Client: My target is ES1 protein from Hymenoptera, possibly a single domain of it: MLRSMSHILRTLTPKCNPQFDLYSTTSNKTMKETCDPIPVIVVLCGCGGLDGTEISESISLAINLSHHNFYPKFFAPDMEICGVVDHLTKEPDTCGEPRNALVEAARLARSSIKSLSDCQSQCGAALIIPGGFGAARTMSDFASKGAECALIPDLRRVIEEFNCEKKPIGTMCIASALVPRVLQGVKVTLGKDGCKDDWPYAEAIRRVKDMGAKVEEQDVKGVTYCEQYNVYSTPAWMYGKATYDEIHQGIGNMIAEMKKKIVR

The starting nanobody is: QVQLVESGGGMVQPGGSLRLSCAASGFTFSDHTMSWVRRAPGKGPEWVSVIRKHHGTTSYADSVEGRFTISRDNAKNTLYLQMNSLKPEDTALYYCARAEIKGYEIYYYWGQGTQVTVSS

Modelled complex:
């Protein structure tokens, strides 16, 4: 029997808290000096593209943020990595030692990182989620459930908070597949549905369309903007033939577009 | 049609030895890392040992290191587990296992298992 619509509505109810504007009644402006870097929340998961956050996407993101007088505030879930992979051999690591997604992500963050459970939308002017298969296996069960996947509660909450405050959200690579499970009907890109050598993960496009998302094709440097939800996405390593320079430029293009919504 | 068939289990007294075998077919055996996993009564699966495809590097769970030896014969498509100094705690259903990655997915392959019982 069909599950009741009240259950669906409860799971989709935004967790916005508009009454947190207590100090606005005492002052119209709490503006800081325009020279100070603006924080951007970056959600990591582990350290490595095959079982966590993609390293080059994260580093290129950090560099591009710094170029625009932003800085990343890193968060990652304090949880076990699902499906650890030996990145040298490209094989699942069955040696049995668990790895923690927050502990490993600290390698990318130069130790400057907090648990995702501590993350609030007030901590940053934008939210960006780099790719890597940690998004598909650890921060969600997209890899096994496809269109029926669920996100870990803290990631779902953070996306909801940024959407509620109408702050920009950026995603790249496979991480863009998670947004439609929170923001129904969102427009994203996952690259192109082309030949497997160029687009080895194009199967994800079908799964994301089955979620009800609008999927726009983009080359590696392209950026898709969803005006409805203020969401940006770029393919990054969904393009199997990309160079590191192309990845860096595509992420840069996304940050440049997002900047237009942050400083205003 | 990956097939993994375990054999060599049985009943043995504490301190005894057994050698498990796993016949592999349906894939190029030498190209894959292979594992032994066990399930004791009332417990979930526990990784026991692994032997890698490159260089043949081996690793063992702390509970079996020094007592168990994993090996492979690529010419015969067979994986082995030599179990010495067996303890009652080693009683379990032993599985030969292989995993592989396809994109963002991980696939696991297991045999039917072979029972090892260590009791006096």
């Amino acid at each position: 029997m069909l599950r009741s619509m009240s259950h669906i509505l409860r799971t989709l109810t935004p967790k916005c808290n508009p009454q947190f504007d207590l100090y606005s009644t005492t002052s119209n402006k709490t503006m800081k000096e325009t020279c100070d870097p603006i924080p951007v929340i970056v959600v990591l998961c582990g350290c490595g593209g095959l079982d966590g956050t993609e390293i080059s996407e994260s580093i290129s993101l950090a560099i591009n943020l710094s170029h625009h007088n932003f800085y990343p505030k890193f968060f990652a879930p304090d949880m076990e990595i699902c499906g650890v992979v030996d990145h040298l051999t490209k094989e699942p690591d069955t040696c049995g030692e668990p790895r923690n997604a927050l502990v490993e992500a600290a390698r990318l963050a130069r130790s400057s990182i907090k648990s995702l459970s501590d993350c609030q939308s007030q901590c940053g002017a934008a939210l960006i989620i780099p790719g890597g298969f940690g998004a598909a296996r650890t921060m969600s069960d997209f890899a096994s459930k496809g269109a029926e996947c669920a996100l870990i509660p803290d990631l779902r909450r953070v996306i909801e908070e940024f959407n509620c405050e109408k702050k920009p959200i950026g995603t790249m690579c496979i991480a863009s597949a998670l947004v439609p499970r929170v923001l129904q009907g969102v427009k994203v890109t996952l690259g192109k549905d082309g030949c497997k050598d160029d687009w080895p993960y194009a199967e994800a496009i079908r799964r994301v369309k089955d979620m009800g998302a609008k999927v726009e094709e983009q080359d590696v440097k392209g950026v898709t903007y969803c005006e409805q939800y203020n969401v940006y996405s770029t393919p990054a390593w969904m393009y199997g033939k990309a160079t590191y320079d192309e990845i860096h430029q595509g992420i840069g293009n996304m940050i440049a577009e997002m900047k237009k919504k942050i400083v205003r | 049609q990956v097939q993994l068939v375990e054999s060599g289990g049985g009943m043995v007294q504490p301190g005894g030895s057994l050698r498990l075998s796993c016949a592999a077919s349906g894939f190029t055996f030498s190209d894959h890392t292979m594992s032994w996993v066990r399930r004791a009564p009332g417990k979930g699966p526990e990784w026991v040992s692994v032997i890698r495809k490159h260089h043949g590097t081996t690793s063992y769970a702390d509970s079996v290191e020094g007592r168990f030896t994993i090996s492979r014969d690529n010419a015969k498509n067979t994986l082995y587990l030599q179990m010495n100094s067996l303890k009652p705690e080693d009683t379990a259903l032993y599985y030969c296992a292989r995993a592989e990655i396809k994109g963002y997915e991980i696939y696991y392959y297991w045999g039917q298992g072979t029972q090892v019982t260590v009791s006096s």

Numbering each chain sequentially, how does it sit?

Consultant: The binder's CDR3 puts Tyr104 against a largely hydrophobic helical patch, including target Phe133, Phe142 and Ile174, while Glu105 pairs with target Arg207. Binder Ala99, Ile101 and Ile106 gather around Pro92 in a target loop. Along that loop, Glu91 meets binder Thr33 and Lys53, and Thr94 meets binder Ser35 and Trp47. All structures and outcomes here are computed, not measured, and may be mistaken.

Client: What would you expect Y104F with E105D to do to binding?

Consultant: Little change is expected, so the starting design remains our template. Phe104 keeps most of the aromatic packing and the backbone hydrogen bond to target Arg137. The shorter Asp105 loses the salt bridge to target Arg207, with no evident net cost for the pair.

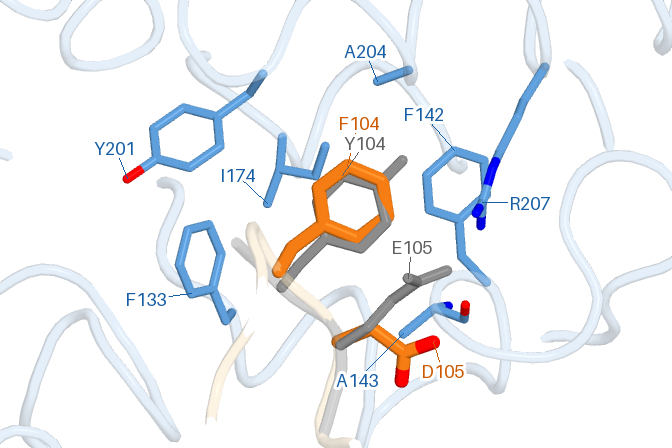
Y104F and E105D near target Phe133, Phe142 and Arg207, with old side chains gray, new ones orange and target residues blue. Throughout, dashed lines are the polar contacts of just the one model drawn; the description keeps to bonds found in a majority of the models.

Client: Does T33S with A99G improve recognition of the target?

Consultant: Yes, predicted recognition improves, and this mutant becomes the template. In CDR1, Ser33 keeps the hydrogen bond to target Glu91 and adds one through its backbone, while Gly99 nearly lets go of target Pro92. Binder Lys53 and Ile101 gain contacts with target Thr89 and Lys90, respectively. Smaller residues may let the loop settle closer, though neither mutation can be credited alone.

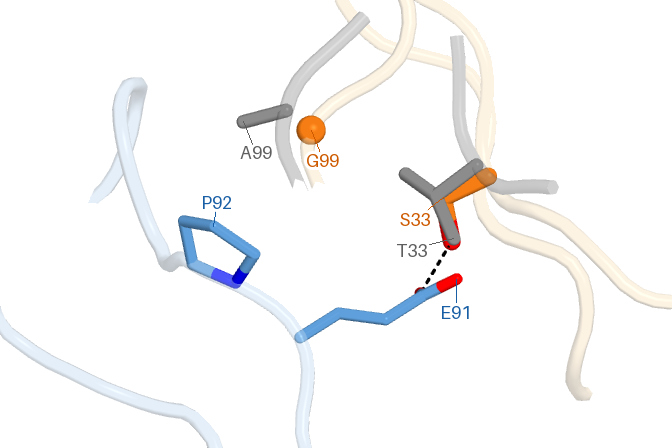
T33S and A99G beside target Glu91 and Pro92.

Client: How does binding shift, if at all, with I106W?

Consultant: It shifts downward in the prediction, so Ile106 stays. Tryptophan still meets target Gly83, Pro92 and Arg137 and adds Val85. Other contacts appear too, but binder Ile101 loses target Lys90 and binder Glu105 loses target Ala143. The broad ring may displace its CDR3 neighbours.

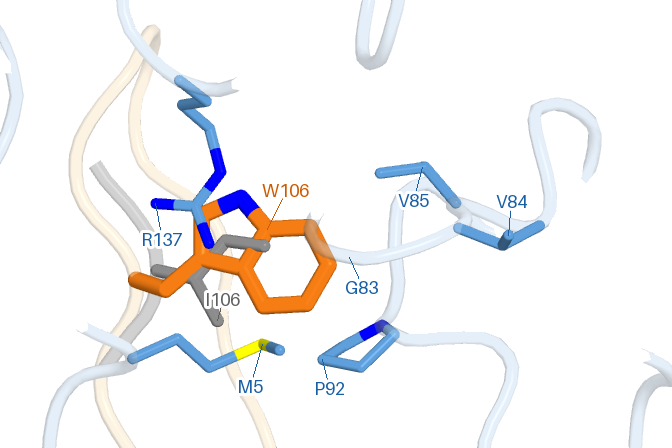
I106W among target Gly83, Val85, Pro92 and Arg137.

Client: What should I expect from I106N?

Consultant: Binding is predicted to weaken, leaving the template unchanged. Asparagine hydrogen-bonds to the backbone of target Gly83, and binder Tyr104 gains hydrogen bonds to target Glu203 and Arg207. These may not repay the cost of stripping water from an amide where isoleucine offers a nonpolar surface.

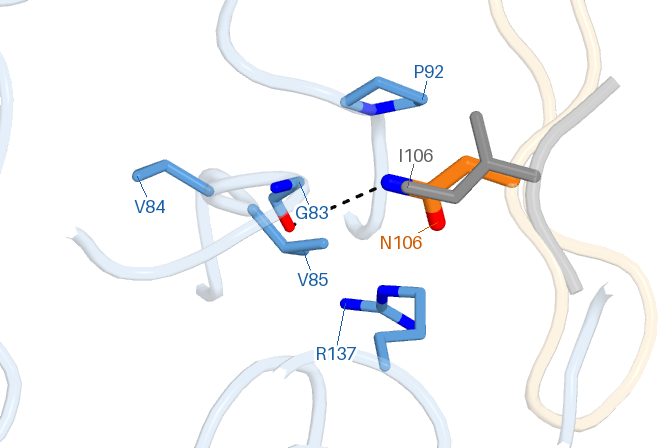
I106N near target Gly83, Pro92 and Arg137.

Client: Do H54L, I101L and Y104F together confer better recognition?

Consultant: Yes, modelled recognition improves, and all three enter the template. In CDR2, His54 has no stable partner, whereas Leu54 rests against target Leu88 and Thr89. Leu101 trades isoleucine's contacts around target Pro92 for target Leu50, and Phe104 keeps tyrosine's partners. The new hydrophobic contact at 54 is a plausible contributor, but this mutant doesn't isolate it.

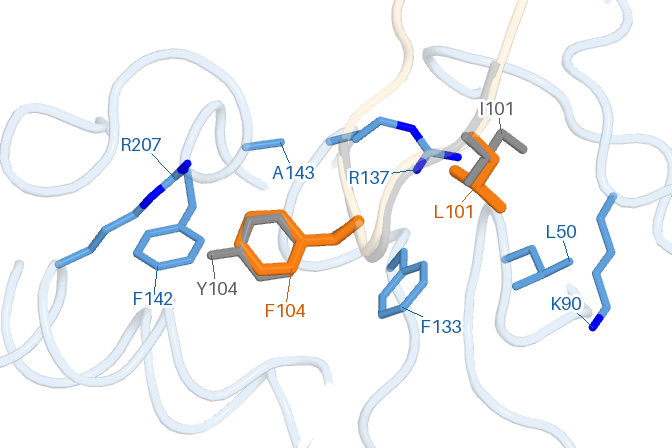
Y104F and I101L with target Leu50, Lys90, Phe133 and Arg137.

Client: Can you tell me whether binding moves with I106Y?

Consultant: It moves sharply downward in the prediction, and the template keeps Ile106. Isoleucine fits against target Gly83, Pro92 and Arg137, but the mutant has no reliable placement to compare. Since the larger tryptophan is less damaging, albeit in an earlier template, shape or polarity may matter as well as size.

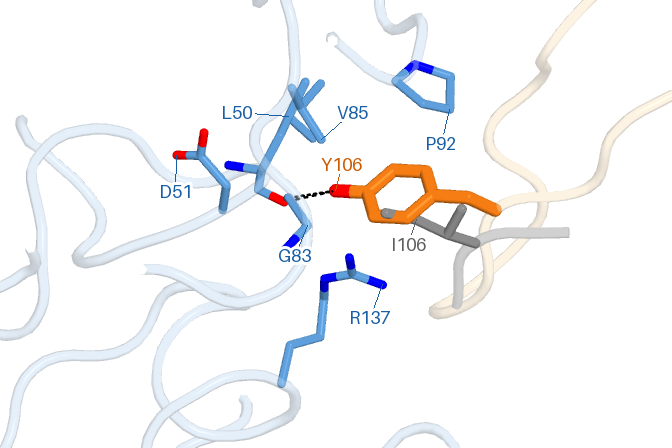
I106Y with target Gly83, Val85, Pro92 and Arg137.

Client: What would you expect R52L, F104P and E105R to do to binding strength?

Consultant: They are expected to weaken it, so none is kept. Pro104 retains target Phe133, Ala143 and the backbone bond to Arg137, but loses the rest of the patch. Arg105 puts a like charge where glutamate pairs with target Arg207. Binder position 52 only grazes the target either way, so I suspect the CDR3 mutations.

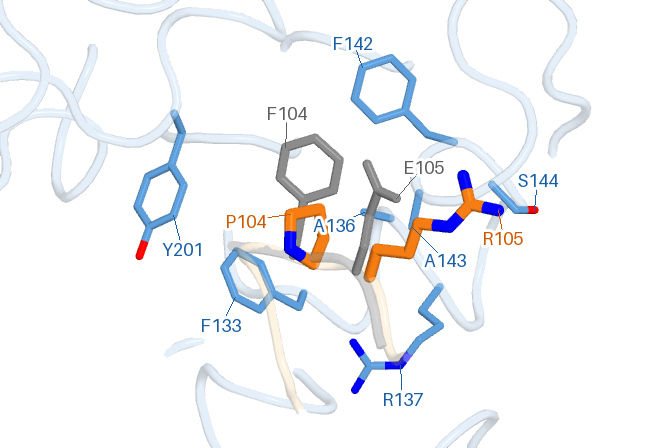
F104P and E105R near target Phe133, Arg137 and Ala143.

Client: Does G103L improve recognition?

Consultant: No, predicted recognition is about the same, and the template stands. This CDR3 glycine hardly reaches the target, while leucine lies against target Tyr201 and Glu203. However, binder Phe104 and Glu105 both lose target Arg207, so gains and losses may cancel.

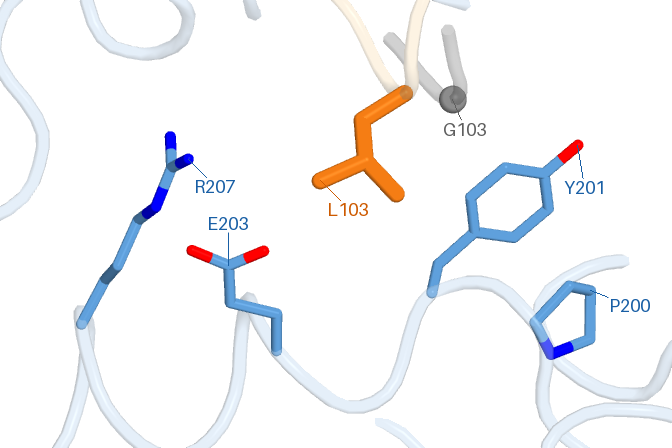
G103L beside target Tyr201, Glu203 and Arg207.

Client: Which way, if either, does binding shift with F104L and Y108D?

Consultant: Far downward, as computed, so both are dropped. In the template, Phe104 covers the helical patch and CDR3's Tyr108 lies on target Pro92 and Thr94. The mutant yields no trustworthy arrangement. Removing both rings may loosen two supports at once, but their shares can't be separated.

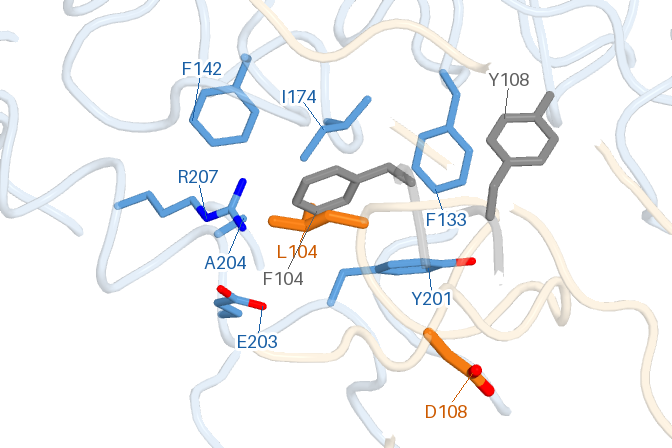
F104L and Y108D, with target Phe133, Phe142 and Ile174.

Client: What effect, if any, would you expect from S33N?

Consultant: Next to none is predicted, so Ser33 stays. Asparagine keeps the backbone bond to target Glu91 and exchanges serine's other hydrogen bond for one to the backbone of target Pro92. Binder His32 picks up Glu91, while binder Leu54 and Tyr108 lose target Leu88 and Thr94, respectively. It looks like an even trade.

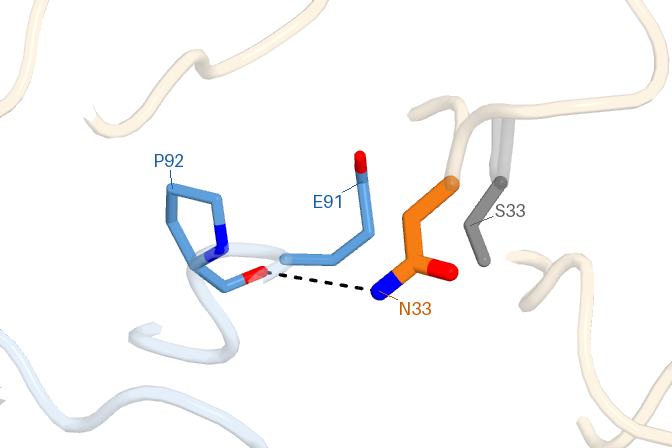
S33N beside target Glu91 and Pro92.

Client: Does F104Y confer improved recognition?

Consultant: Yes, recognition is predicted to improve, and the template takes back the starting tyrosine. The ring keeps its partners apart from target Arg207, and the hydroxyl shows no new hydrogen bond, so the contacts don't explain the gain. It does suggest that the earlier triple mutant owes its advantage to H54L, I101L or both.

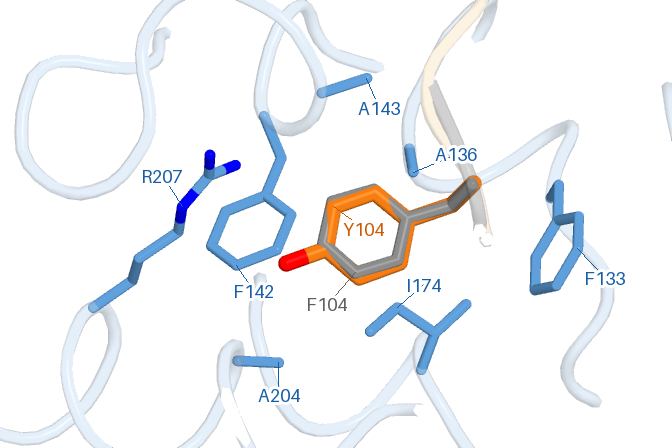
F104Y among target Phe133, Phe142, Ile174 and Arg207.

Client: How does binding respond to V50K, E100I and I106D?

Consultant: Predicted binding falls steeply, and the template is unchanged. Binder Val50, in CDR2, ordinarily touches target Cys95, and binder Ile106 leans on target Pro92, which binder Glu100 only brushes. The mutant can't be placed with confidence. Burying charges at two nonpolar contacts would be costly, although that explanation is an inference.

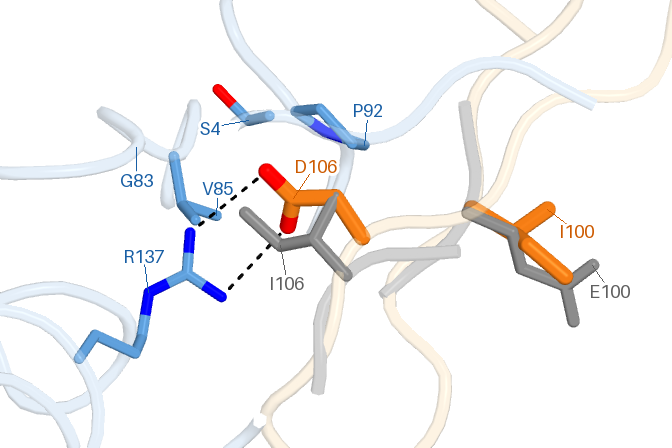
I106D and E100I with target Gly83, Pro92 and Arg137.

Client: What would you anticipate from L54I, G103D and Y104N?

Consultant: Predicted binding is much weaker, so none carries forward. No dependable bound structure emerges. Asparagine lacks the ring that covers the helical patch, Asp103 could bring a like charge near target Glu203, and isoleucine branches differently from the leucine on target Leu88 and Thr89. Any of these could contribute.

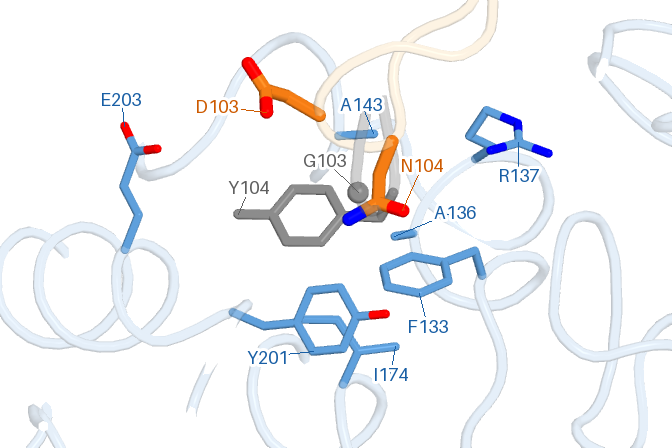
Y104N and G103D with target Phe133, Ile174, Tyr201 and Glu203.

Client: Is recognition any better with S35L, L101A and Y108Q?

Consultant: No, computed recognition worsens, and the template holds. In CDR1, Leu35 touches target Thr94 but cannot supply serine's hydrogen bond. Ala101 keeps target Val85 and swaps Leu50 for Pro92, while Gln108 largely gives up tyrosine's hold on target Pro92 and Thr94. Binder Lys53 gains a salt bridge to target Glu91, but binder Arg52 loses one to target Asp93. Together, these changes seem to loosen the modelled grip on the loop.

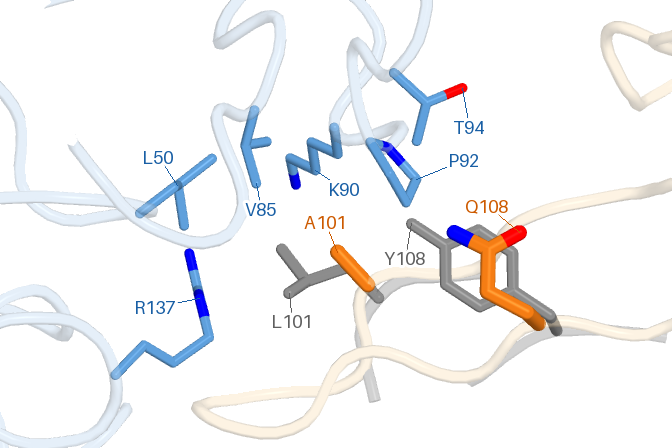
L101A and Y108Q near target Leu50, Val85, Pro92 and Thr94.

Client: Which design ranks highest overall?

Consultant: The template carrying T33S, H54L, A99G and I101L, with Tyr104 as at the start. Its predicted binding is far better than the starting design's, and its interface is modelled with confidence. Its sequence is: QVQLVESGGGMVQPGGSLRLSCAASGFTFSDHSMSWVRRAPGKGPEWVSVIRKLHGTTSYADSVEGRFTISRDNAKNTLYLQMNSLKPEDTALYYCARGELKGYEIYYYWGQGTQVTVSS

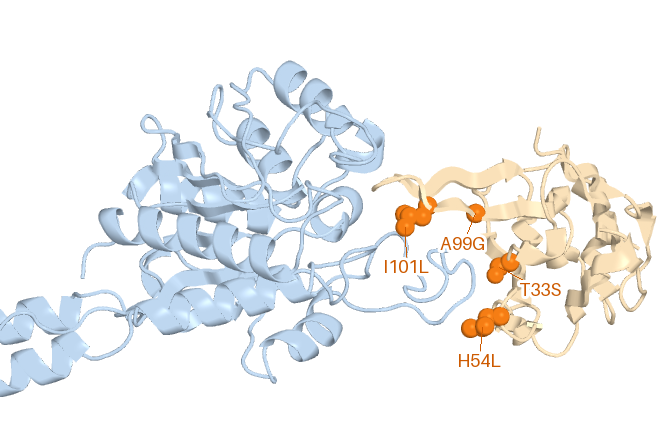
The whole final complex, with the target pale blue, the binder pale orange and side chains that differ from the start as orange spheres.

Client: What does this target want from a binder?

Consultant: The predictions favor an aromatic ring at binder position 104, preferably tyrosine, against the target's Phe133, Phe142 and Ile174 patch. At 106 they favor isoleucine against target Gly83, Pro92 and Arg137. Binder Glu105 pairs with target Arg207, though that bridge appears dispensable in some mutants.

Along the target loop, they favor small residues at binder 33 and 99 as a pair, with 33 hydrogen-bonding to target Glu91, where asparagine also serves. Leucines at 54 and 101, likewise judged together, reach target Leu88 and Leu50. The best model also keeps binder Ser35 bonded to target Thr94, Tyr108 on target Pro92, Val50 on target Cys95 and Arg52 paired with target Asp93.

They disfavor aromatic or polar replacements at 106. On the less direct evidence of combined mutations, they also disfavor removing the rings at 104 and 108 or putting charges into nonpolar contacts. Extra contacts alone don't ensure better predicted binding.